# Substitutions in a helical minibinder against a Rhodohalobacter gamma-glutamylcyclotransferase family protein

The starting design was a helical minibinder of 94 residues, modelled against a gamma-glutamylcyclotransferase family protein from Rhodohalobacter. None of the binders was made or tested; all structures and binding effects were computed.

Target sequence: MDKTCDYIFVYGSLRSEFDSPVKSVLQDHAEFIGKATFQGKLYMIEWYPGVIESDDSSDKVIGEVYQIKNQKVLLSQLDQYEGCSSHDPEPHEFIRRVKSVLLESGEKIRAWIYLFDQAVSDKERIFSGNFLHR

Starting binder: SEREQQLQRIMAVLFTLRYLKVLARRAKHEGKIDPKLYTLIDEALEKMEAAGMPSKYKDKLKAAGASGDPDKMLAALDEIEAVAVQMHAEVEAQ

The two are predicted to dock like this:
Amino acid sequence: MDKTCDYIFVYGSLRSEFDSPVKSVLQDHAEFIGKATFQGKLYMIEWYPGVIESDDSSDKVIGEVYQIKNQKVLLSQLDQYEGCSSHDPEPHEFIRRVKSVLLESGEKIRAWIYLFDQAVSDKERIFSGNFLHR
Amino acid sequence: SEREQQLQRIMAVLFTLRYLKVLARRAKHEGKIDPKLYTLIDEALEKMEAAGMPSKYKDKLKAAGASGDPDKMLAALDEIEAVAVQMHAEVEAQ
């Protein structure tokens, strides 16, 4: 728990049902585990989704968990895709964190998640919590 | 709905352009082009056609790809992205 995190939670273009070429990066370096929820709020940040944390247990974001096979390679490529690598100019819109997510089994696990790291007051909330079924 | 389908087509363009920009920036920094970039250009052209983007933007992307120049690629991608973002905003407002 205090070293590396073996899981990643995805809620947007990296989800299995979404038509996005970056999805192959995830599929090449990770294995699908199952559907999950994150306690947070989902927003439309223009044309792409962003999530912030919530202290309200009724706020749920729907996504997928993958078990990471090649963490250094995967996270380096995803950081570049999300614009939060060390070479991307600050401030970054997204930040990568380890947070708890809830599998459909009821098991809580710790997973990497890309969280939106700017104000959402002018953004439209997706109350379904599901980017694919807004 | 047709509105939802059109939004999905435009977003498919935008996510493909986003990944193309990542590969173009990497090519600029590394001094070599990942062959995946050319495969992604073909995918972007198909998605741009499906979304109904004017053919001049497909021509711009083809020309930028043929140039082998990451700076020309980034410039074309920025222009095409701006058009797709405007298209998304217009459909979203319906």

Helix 1 supplied most of the interface. Binder M11 lay against target F131, L14 against W47, F15 against S13, F18, W47 and Y48, and R18 against W47 and Y81. Binder T16 and Y19 met the target loop around P21, and binder V22 reached target Q80. From helix 2, L40 touched target P21 and K47 formed a salt bridge with target D19. Helix 4 placed H88 on target W47 and E92 near target E124.

## Round 1: L14W + F15V

In the parent, L14 and F15 of helix 1 both touched target W47, and F15 also met target S13, F18 and Y48. With L14W + F15V in place, the binder was predicted to bind far more loosely, and the parent stayed.

The variant could not be placed reliably. Crowding by tryptophan or the loss of the phenyl ring could each have been responsible.

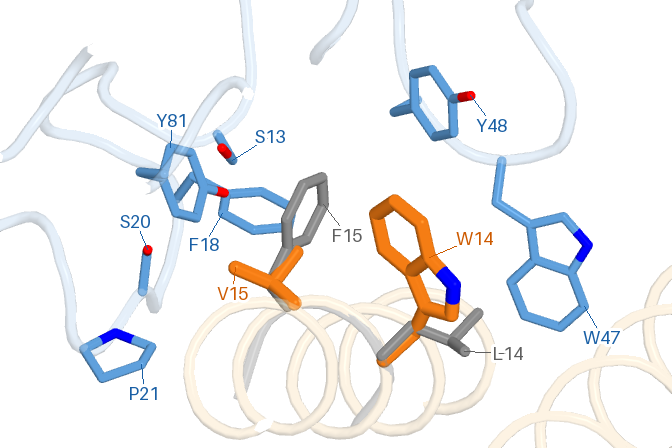
Binder L14W + F15V, old side chains in gray and new in orange, with target residues including F18, W47 and Y48 in blue. Each close-up shows one of several predicted models, with close polar atoms joined by dashes; a bond that most other predictions lack is treated as absent in the text.

## Round 2: E43M

Binder E43, on helix 2, only grazed target P21. Predicted binding went up with E43M, and the variant became the parent.

M43 packed against P21. A flexible, nonpolar side chain probably suited the proline ring better than a carboxylate, which is costly to remove from water.

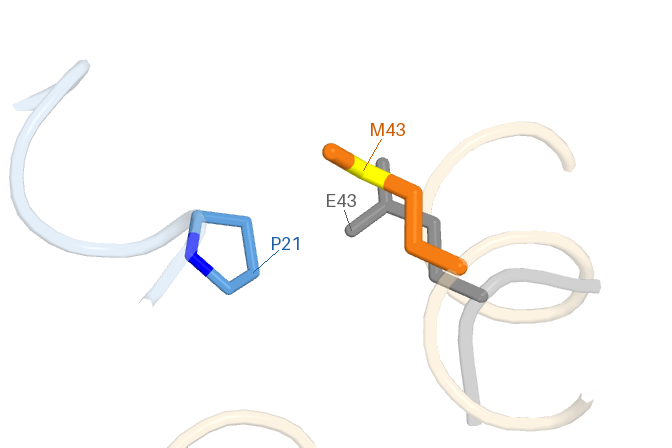
Binder E43M beside target P21.

## Round 3: R18I + R26Q

On helix 1, R18 rested on target W47 and Y81, while R26 brushed target Q77 and Q80. Against this target, R18I + R26Q was computed to be strongly unfavorable and was dropped.

I18 kept both aromatic partners and Q26 hydrogen-bonded to target Q80, so the contacts did not explain the loss.

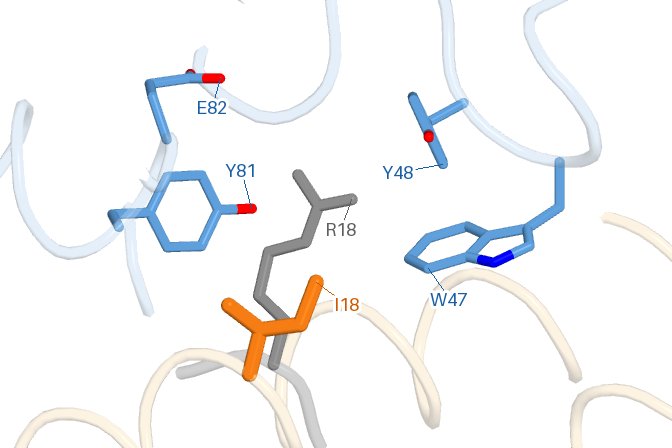
Binder R18I with target W47, Y48, Y81 and E82.

## Round 4: E92A

In the parent, E92 of helix 4 sat near the like charge of target E124 and formed a salt bridge with target R134. E92A was entered as neutral for predicted binding and was not kept.

A92 had no lasting target contact, although binder F15, T16 and K47 gained interactions along the target's D19–V22 loop. Removing a repulsion and an attraction together may have cancelled out.

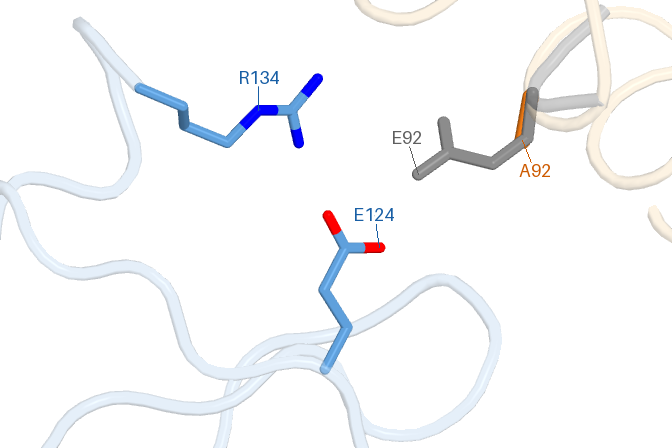
Binder E92A with target E124 and R134.

## Round 5: L14K + R18G

Binder L14 and R18, a helical turn apart, shared target W47, and R18 also reached target Y81. The modelled effect of L14K + R18G on binding was severely detrimental, leaving the parent unchanged.

No dependable pose emerged. Lysine put a charge at a nonpolar contact, while glycine removed a side chain and tends to weaken helices; either could have mattered.

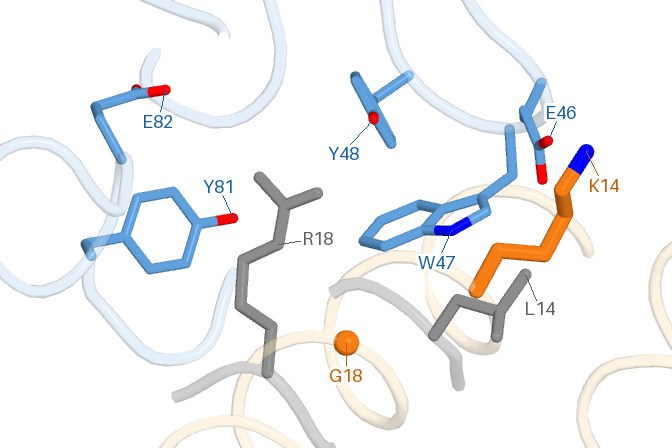
Binder L14K + R18G near target W47, Y48 and Y81.

## Round 6: R26L + K36V

Binder R26 skimmed target Q77 and Q80, and K36 on helix 2 had no persistent partner. With R26L + K36V, the binder was expected to bind about as before, so the parent was retained.

L26 remained marginal and V36 stayed clear of the target, which probably explained the indifference. Binder Y19 gained a hydrogen bond to target Q77 and binder V22 met target Y81, without evident benefit.

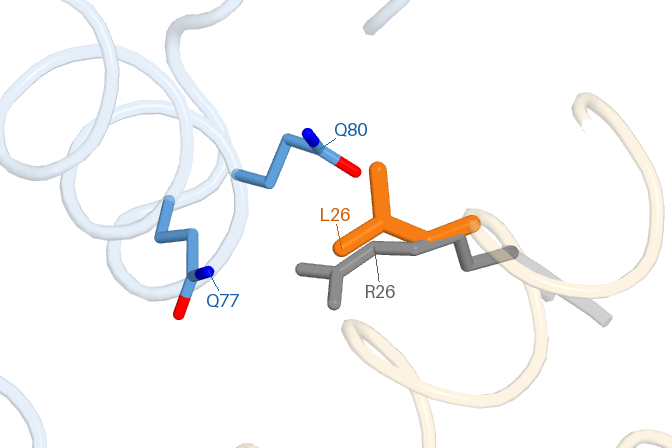
Binder R26L beside target Q77 and Q80.

## Round 7: L14Y + E92Q

Binder L14 lay on target W47, and binder E92 near target E124 and R134. Predicted binding went down sharply with L14Y + E92Q, and the pair was discarded.

Y14 touched target W47 and Y48, while Q92 lost its partners. Binder V85 reached W47, but binder F15 lost it. Since removing the charge at 92 had been neutral, the likelier cause was tyrosine disturbing the packing around W47.

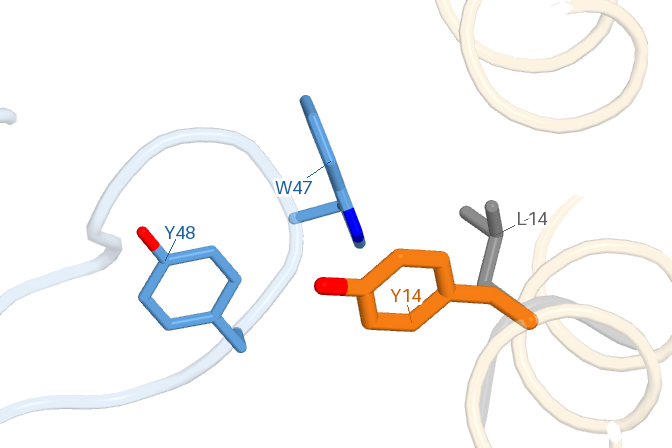
Binder L14Y with target W47 and Y48.

## Round 8: L14F + R26P

The parent's L14 contacted target W47, and its R26 lay at the fringe by target Q77 and Q80. L14F + R26P was modelled as unfavorable toward the target and was not carried forward.

F14 still met W47, whereas P26 made no stable contact. Binder R18 and V22 gained interactions around target Y81, but binder F15 lost target F131 and binder L40 lost target P21. Proline may have distorted helix 1, though the larger ring at 14 could also have contributed.

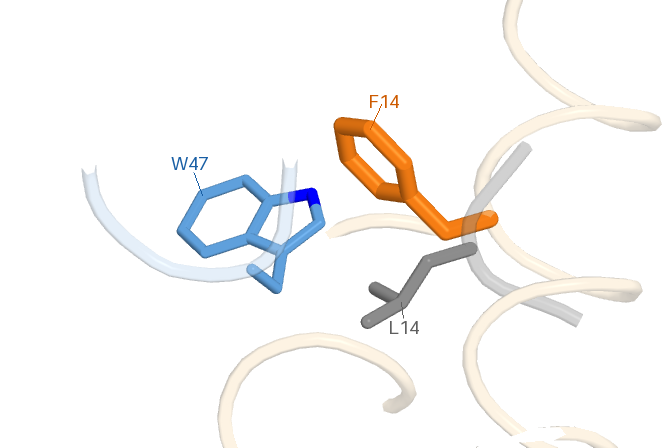
Binder L14F against target W47.

## Round 9: Y19A + R26M

Binder Y19 covered target P21, V22 and V25, while R26 hardly reached target Q77 and Q80. The entry for Y19A + R26M was unfavorable for predicted binding, and the parent stood.

A19 retained only target V22, and M26 stayed peripheral. As leucine at 26 had been tolerated, losing the tyrosine ring seemed the more probable cause.

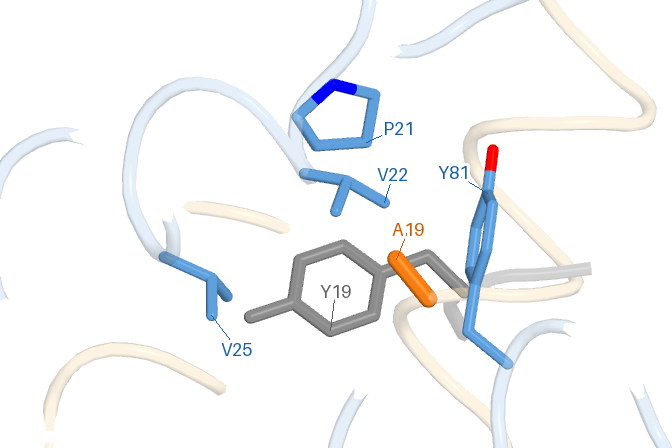
Binder Y19A with target P21, V22, V25 and Y81.

## Round 10: F15Y

Binder F15 nestled among target S13, F18, W47, Y48 and F131. The computed effect of F15Y on binding was detrimental, so phenylalanine stayed.

Y15 kept S13, F18 and W47 but lost Y48 and F131. The added hydroxyl presumably fitted poorly in this largely aromatic site.

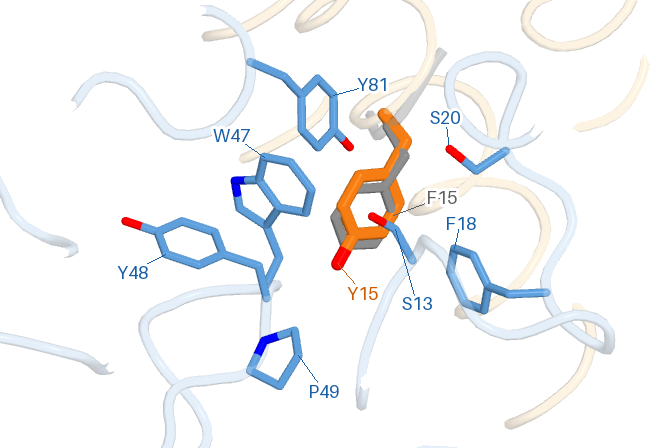
Binder F15Y among target residues including S13, F18, W47 and Y48.

## Round 11: R18Y + R26K

Binder R18 lay along target W47 and Y81, and R26 lightly touched target Q77 and Q80. Once R18Y + R26K was introduced, the binder was predicted to bind more tightly, and it became the parent.

Y18 added target Y48 to its partners, and K26 lay loosely by a different patch, target H87, D88 and P89. Binder M11 gained target F18 and W47, and binder V22 gained target G83, while binder F15 and T16 gave up some packing. Helix 1 may have settled better overall, but neither substitution could be credited alone.

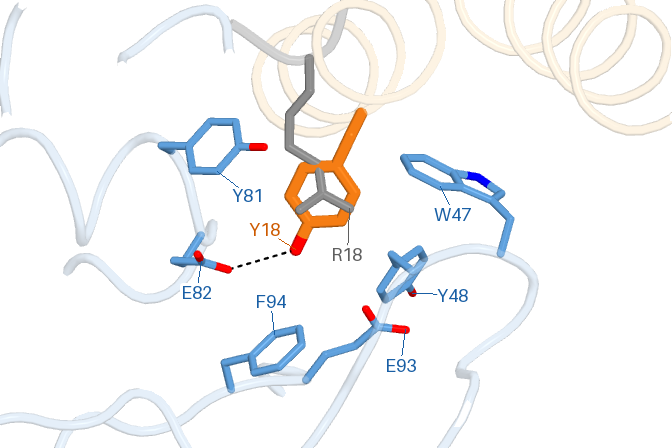
Binder R18Y with target W47, Y48, Y81, E82, E93 and F94.

## Round 12: Y19W

In the new parent, Y19 touched target P21, V22, Q80 and Y81. Predicted binding fell steeply with Y19W, which was rejected.

The model gave no trustworthy placement. The indole may have been too large for the space between those two target segments.

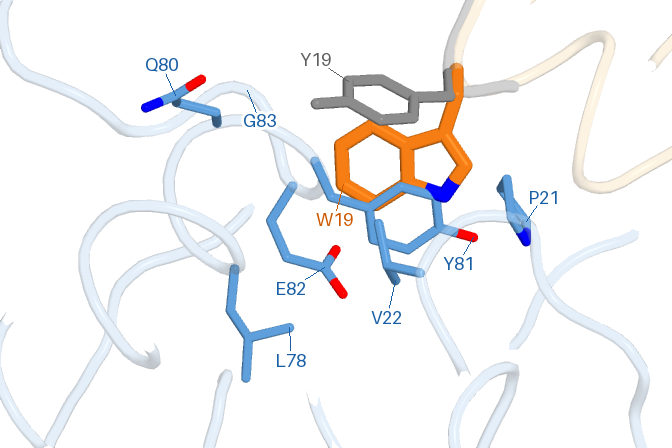
Binder Y19W, laid onto the parent's pose, near target P21, V22, Q80 and Y81.

## Round 13: K47R

K47 on helix 2 formed a salt bridge with target D19 and a hydrogen bond to its backbone. K47R was computed to be highly unfavorable against the target, and lysine was kept.

R47 preserved both interactions and also packed against D19. These contacts offered no explanation for so large a drop.

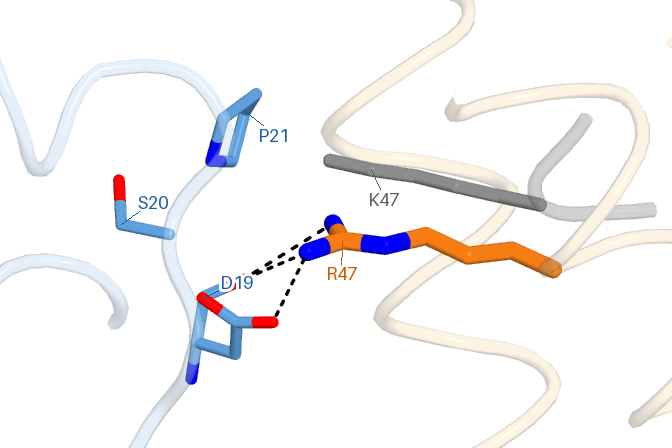
Binder K47R with target D19, S20 and P21.

## Round 14: Y18R + E30L

Binder Y18 rested on target W47, Y48 and Y81, and E30, late in helix 1, grazed target H87. Y18R + E30L was entered as favorable for predicted binding and became the parent.

The restored R18 packed against W47 and Y48 and now formed salt bridges with target E82 and E93. L30 still only brushed H87, but binder K26 settled onto target H87 and D88, and binder T16 regained target P21. The new charge pairs may have helped, as may removing a carboxylate near the D88 loop; the two were not separated.

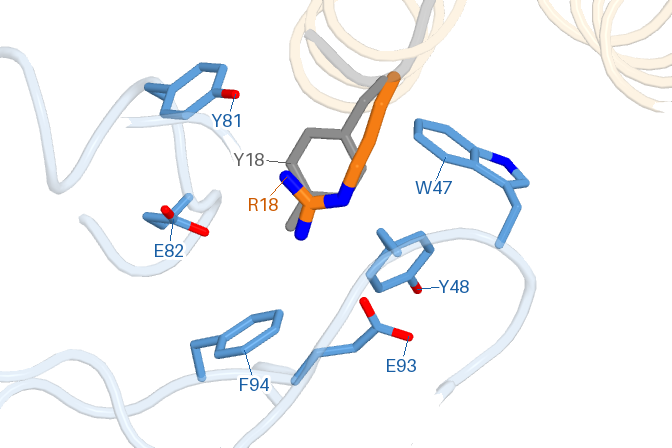
Binder Y18R with target residues including W47, Y48, E82 and E93.

## Round 15: L40A

L40 on helix 2 now made only glancing contact with target P21. Carrying L40A, the binder was expected to bind much more loosely, and the parent remained.

A40 had no lasting target contact, and binder K26 lost its packing on target D88. These changes seemed too small for the result; leucine may have supported the binder's own helix packing.

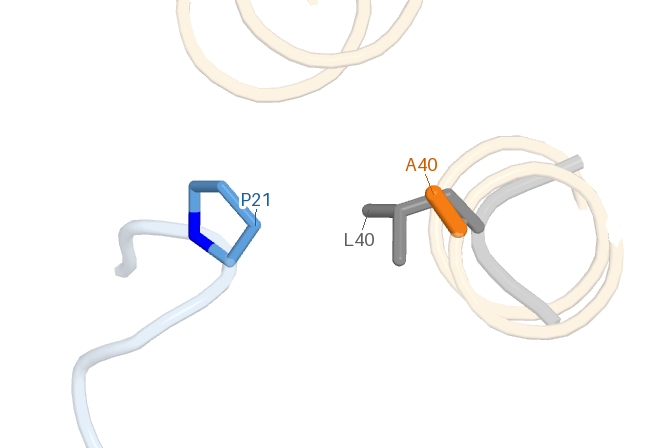
Binder L40A beside target P21.

## Round 16: L14Q + Y19H

Binder L14 touched target W47, and Y19 spanned target P21, V22, Q80 and Y81. Modelled binding went down with L14Q + Y19H, so neither was kept.

Q14 still met W47, but H19 held only P21 and Y81, and binder M11 lost W47. Greater polarity at either position plausibly weakened the nonpolar packing.

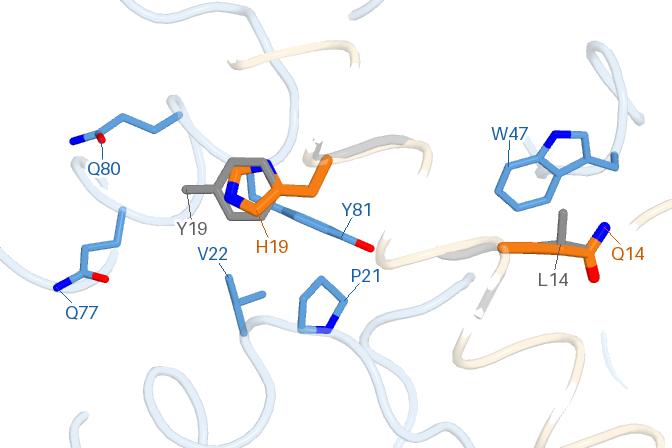
Binder L14Q + Y19H with target P21, V22, W47, Q77, Q80 and Y81.

## Round 17: Q8N + K36E

Q8, early in helix 1, skimmed target E17, while binder K36 now hydrogen-bonded to target Q80. Q8N + K36E had essentially no predicted effect on binding to the target, and the parent was retained.

N8 lightly touched target E17 and F18, and E36 lost the hydrogen bond. That bond apparently contributed little, as is common at an exposed rim.

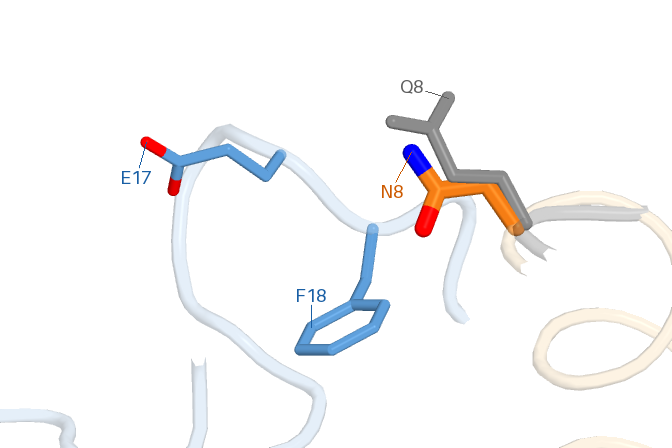
Binder Q8N near target E17 and F18.

## Round 18: M43W

M43 on helix 2 lay against target P21. The predicted effect of M43W on binding was very detrimental, and methionine stayed.

W43 still touched P21, but the binder shifted. Its F15 gained packing, while its T16 and Y19 lost P21 and its R18 lost the salt bridge to target E93. The rigid indole probably pushed helix 1 out of position.

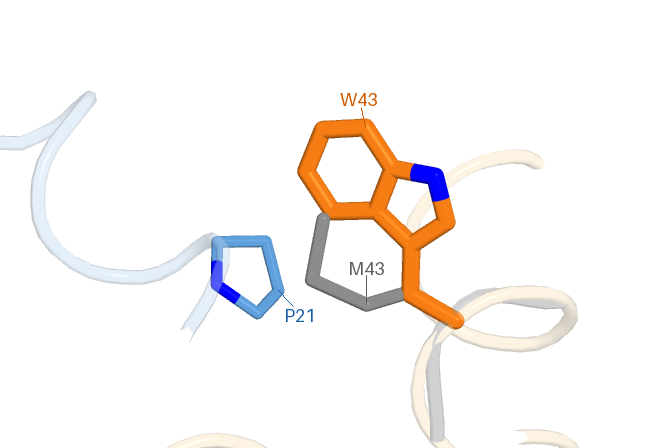
Binder M43W beside target P21, with the parent laid onto the new pose.

## The final design

The best design was the parent from round 14, which differed from the start by R26K + E30L + M43 in place of E43. It was predicted to bind far better than the starting design, with a confidently modelled interface.

Final binder: SEREQQLQRIMAVLFTLRYLKVLARKAKHLGKIDPKLYTLIDMALEKMEAAGMPSKYKDKLKAAGASGDPDKMLAALDEIEAVAVQMHAEVEAQ

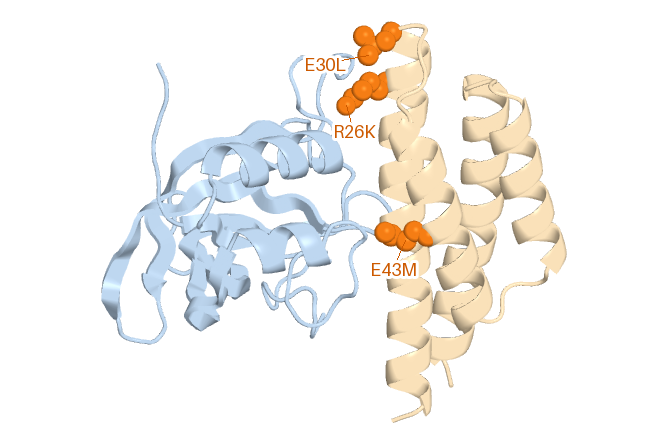
The final complex, with the target in pale blue, the binder in pale orange and side chains that differ from the start as orange spheres.

## What this target wants from a binder

The predictions favored a closely fitted nonpolar face on helix 1, with M11, L14 and F15 around target W47 and its aromatic neighbors. Even an added hydroxyl at 15 was disfavored. Every variant replacing L14 fared worse, although each carried a second substitution. Tyrosine was preferred at 19, spanning target P21 and Y81. Position 18 accommodated tyrosine or arginine against target W47 and Y48, with arginine also able to pair with target E82 and E93.

On helix 2, the models favored methionine at 43 against target P21, leucine at 40, and lysine rather than arginine at 47 for target D19. Binder K26 and L30 accompanied predicted gains by the target's H87–P89 loop, though neither was tested alone. Binder positions 8, 36 and 92 appeared tolerant.

The predictions argued against tryptophan at 19 or 43, against trimming L40 and, less directly, against shrinking the central side chains of helix 1 or putting glycine or proline into it. They favored preserving that central fit and adding flexible, moderately sized nonpolar contact at its edge.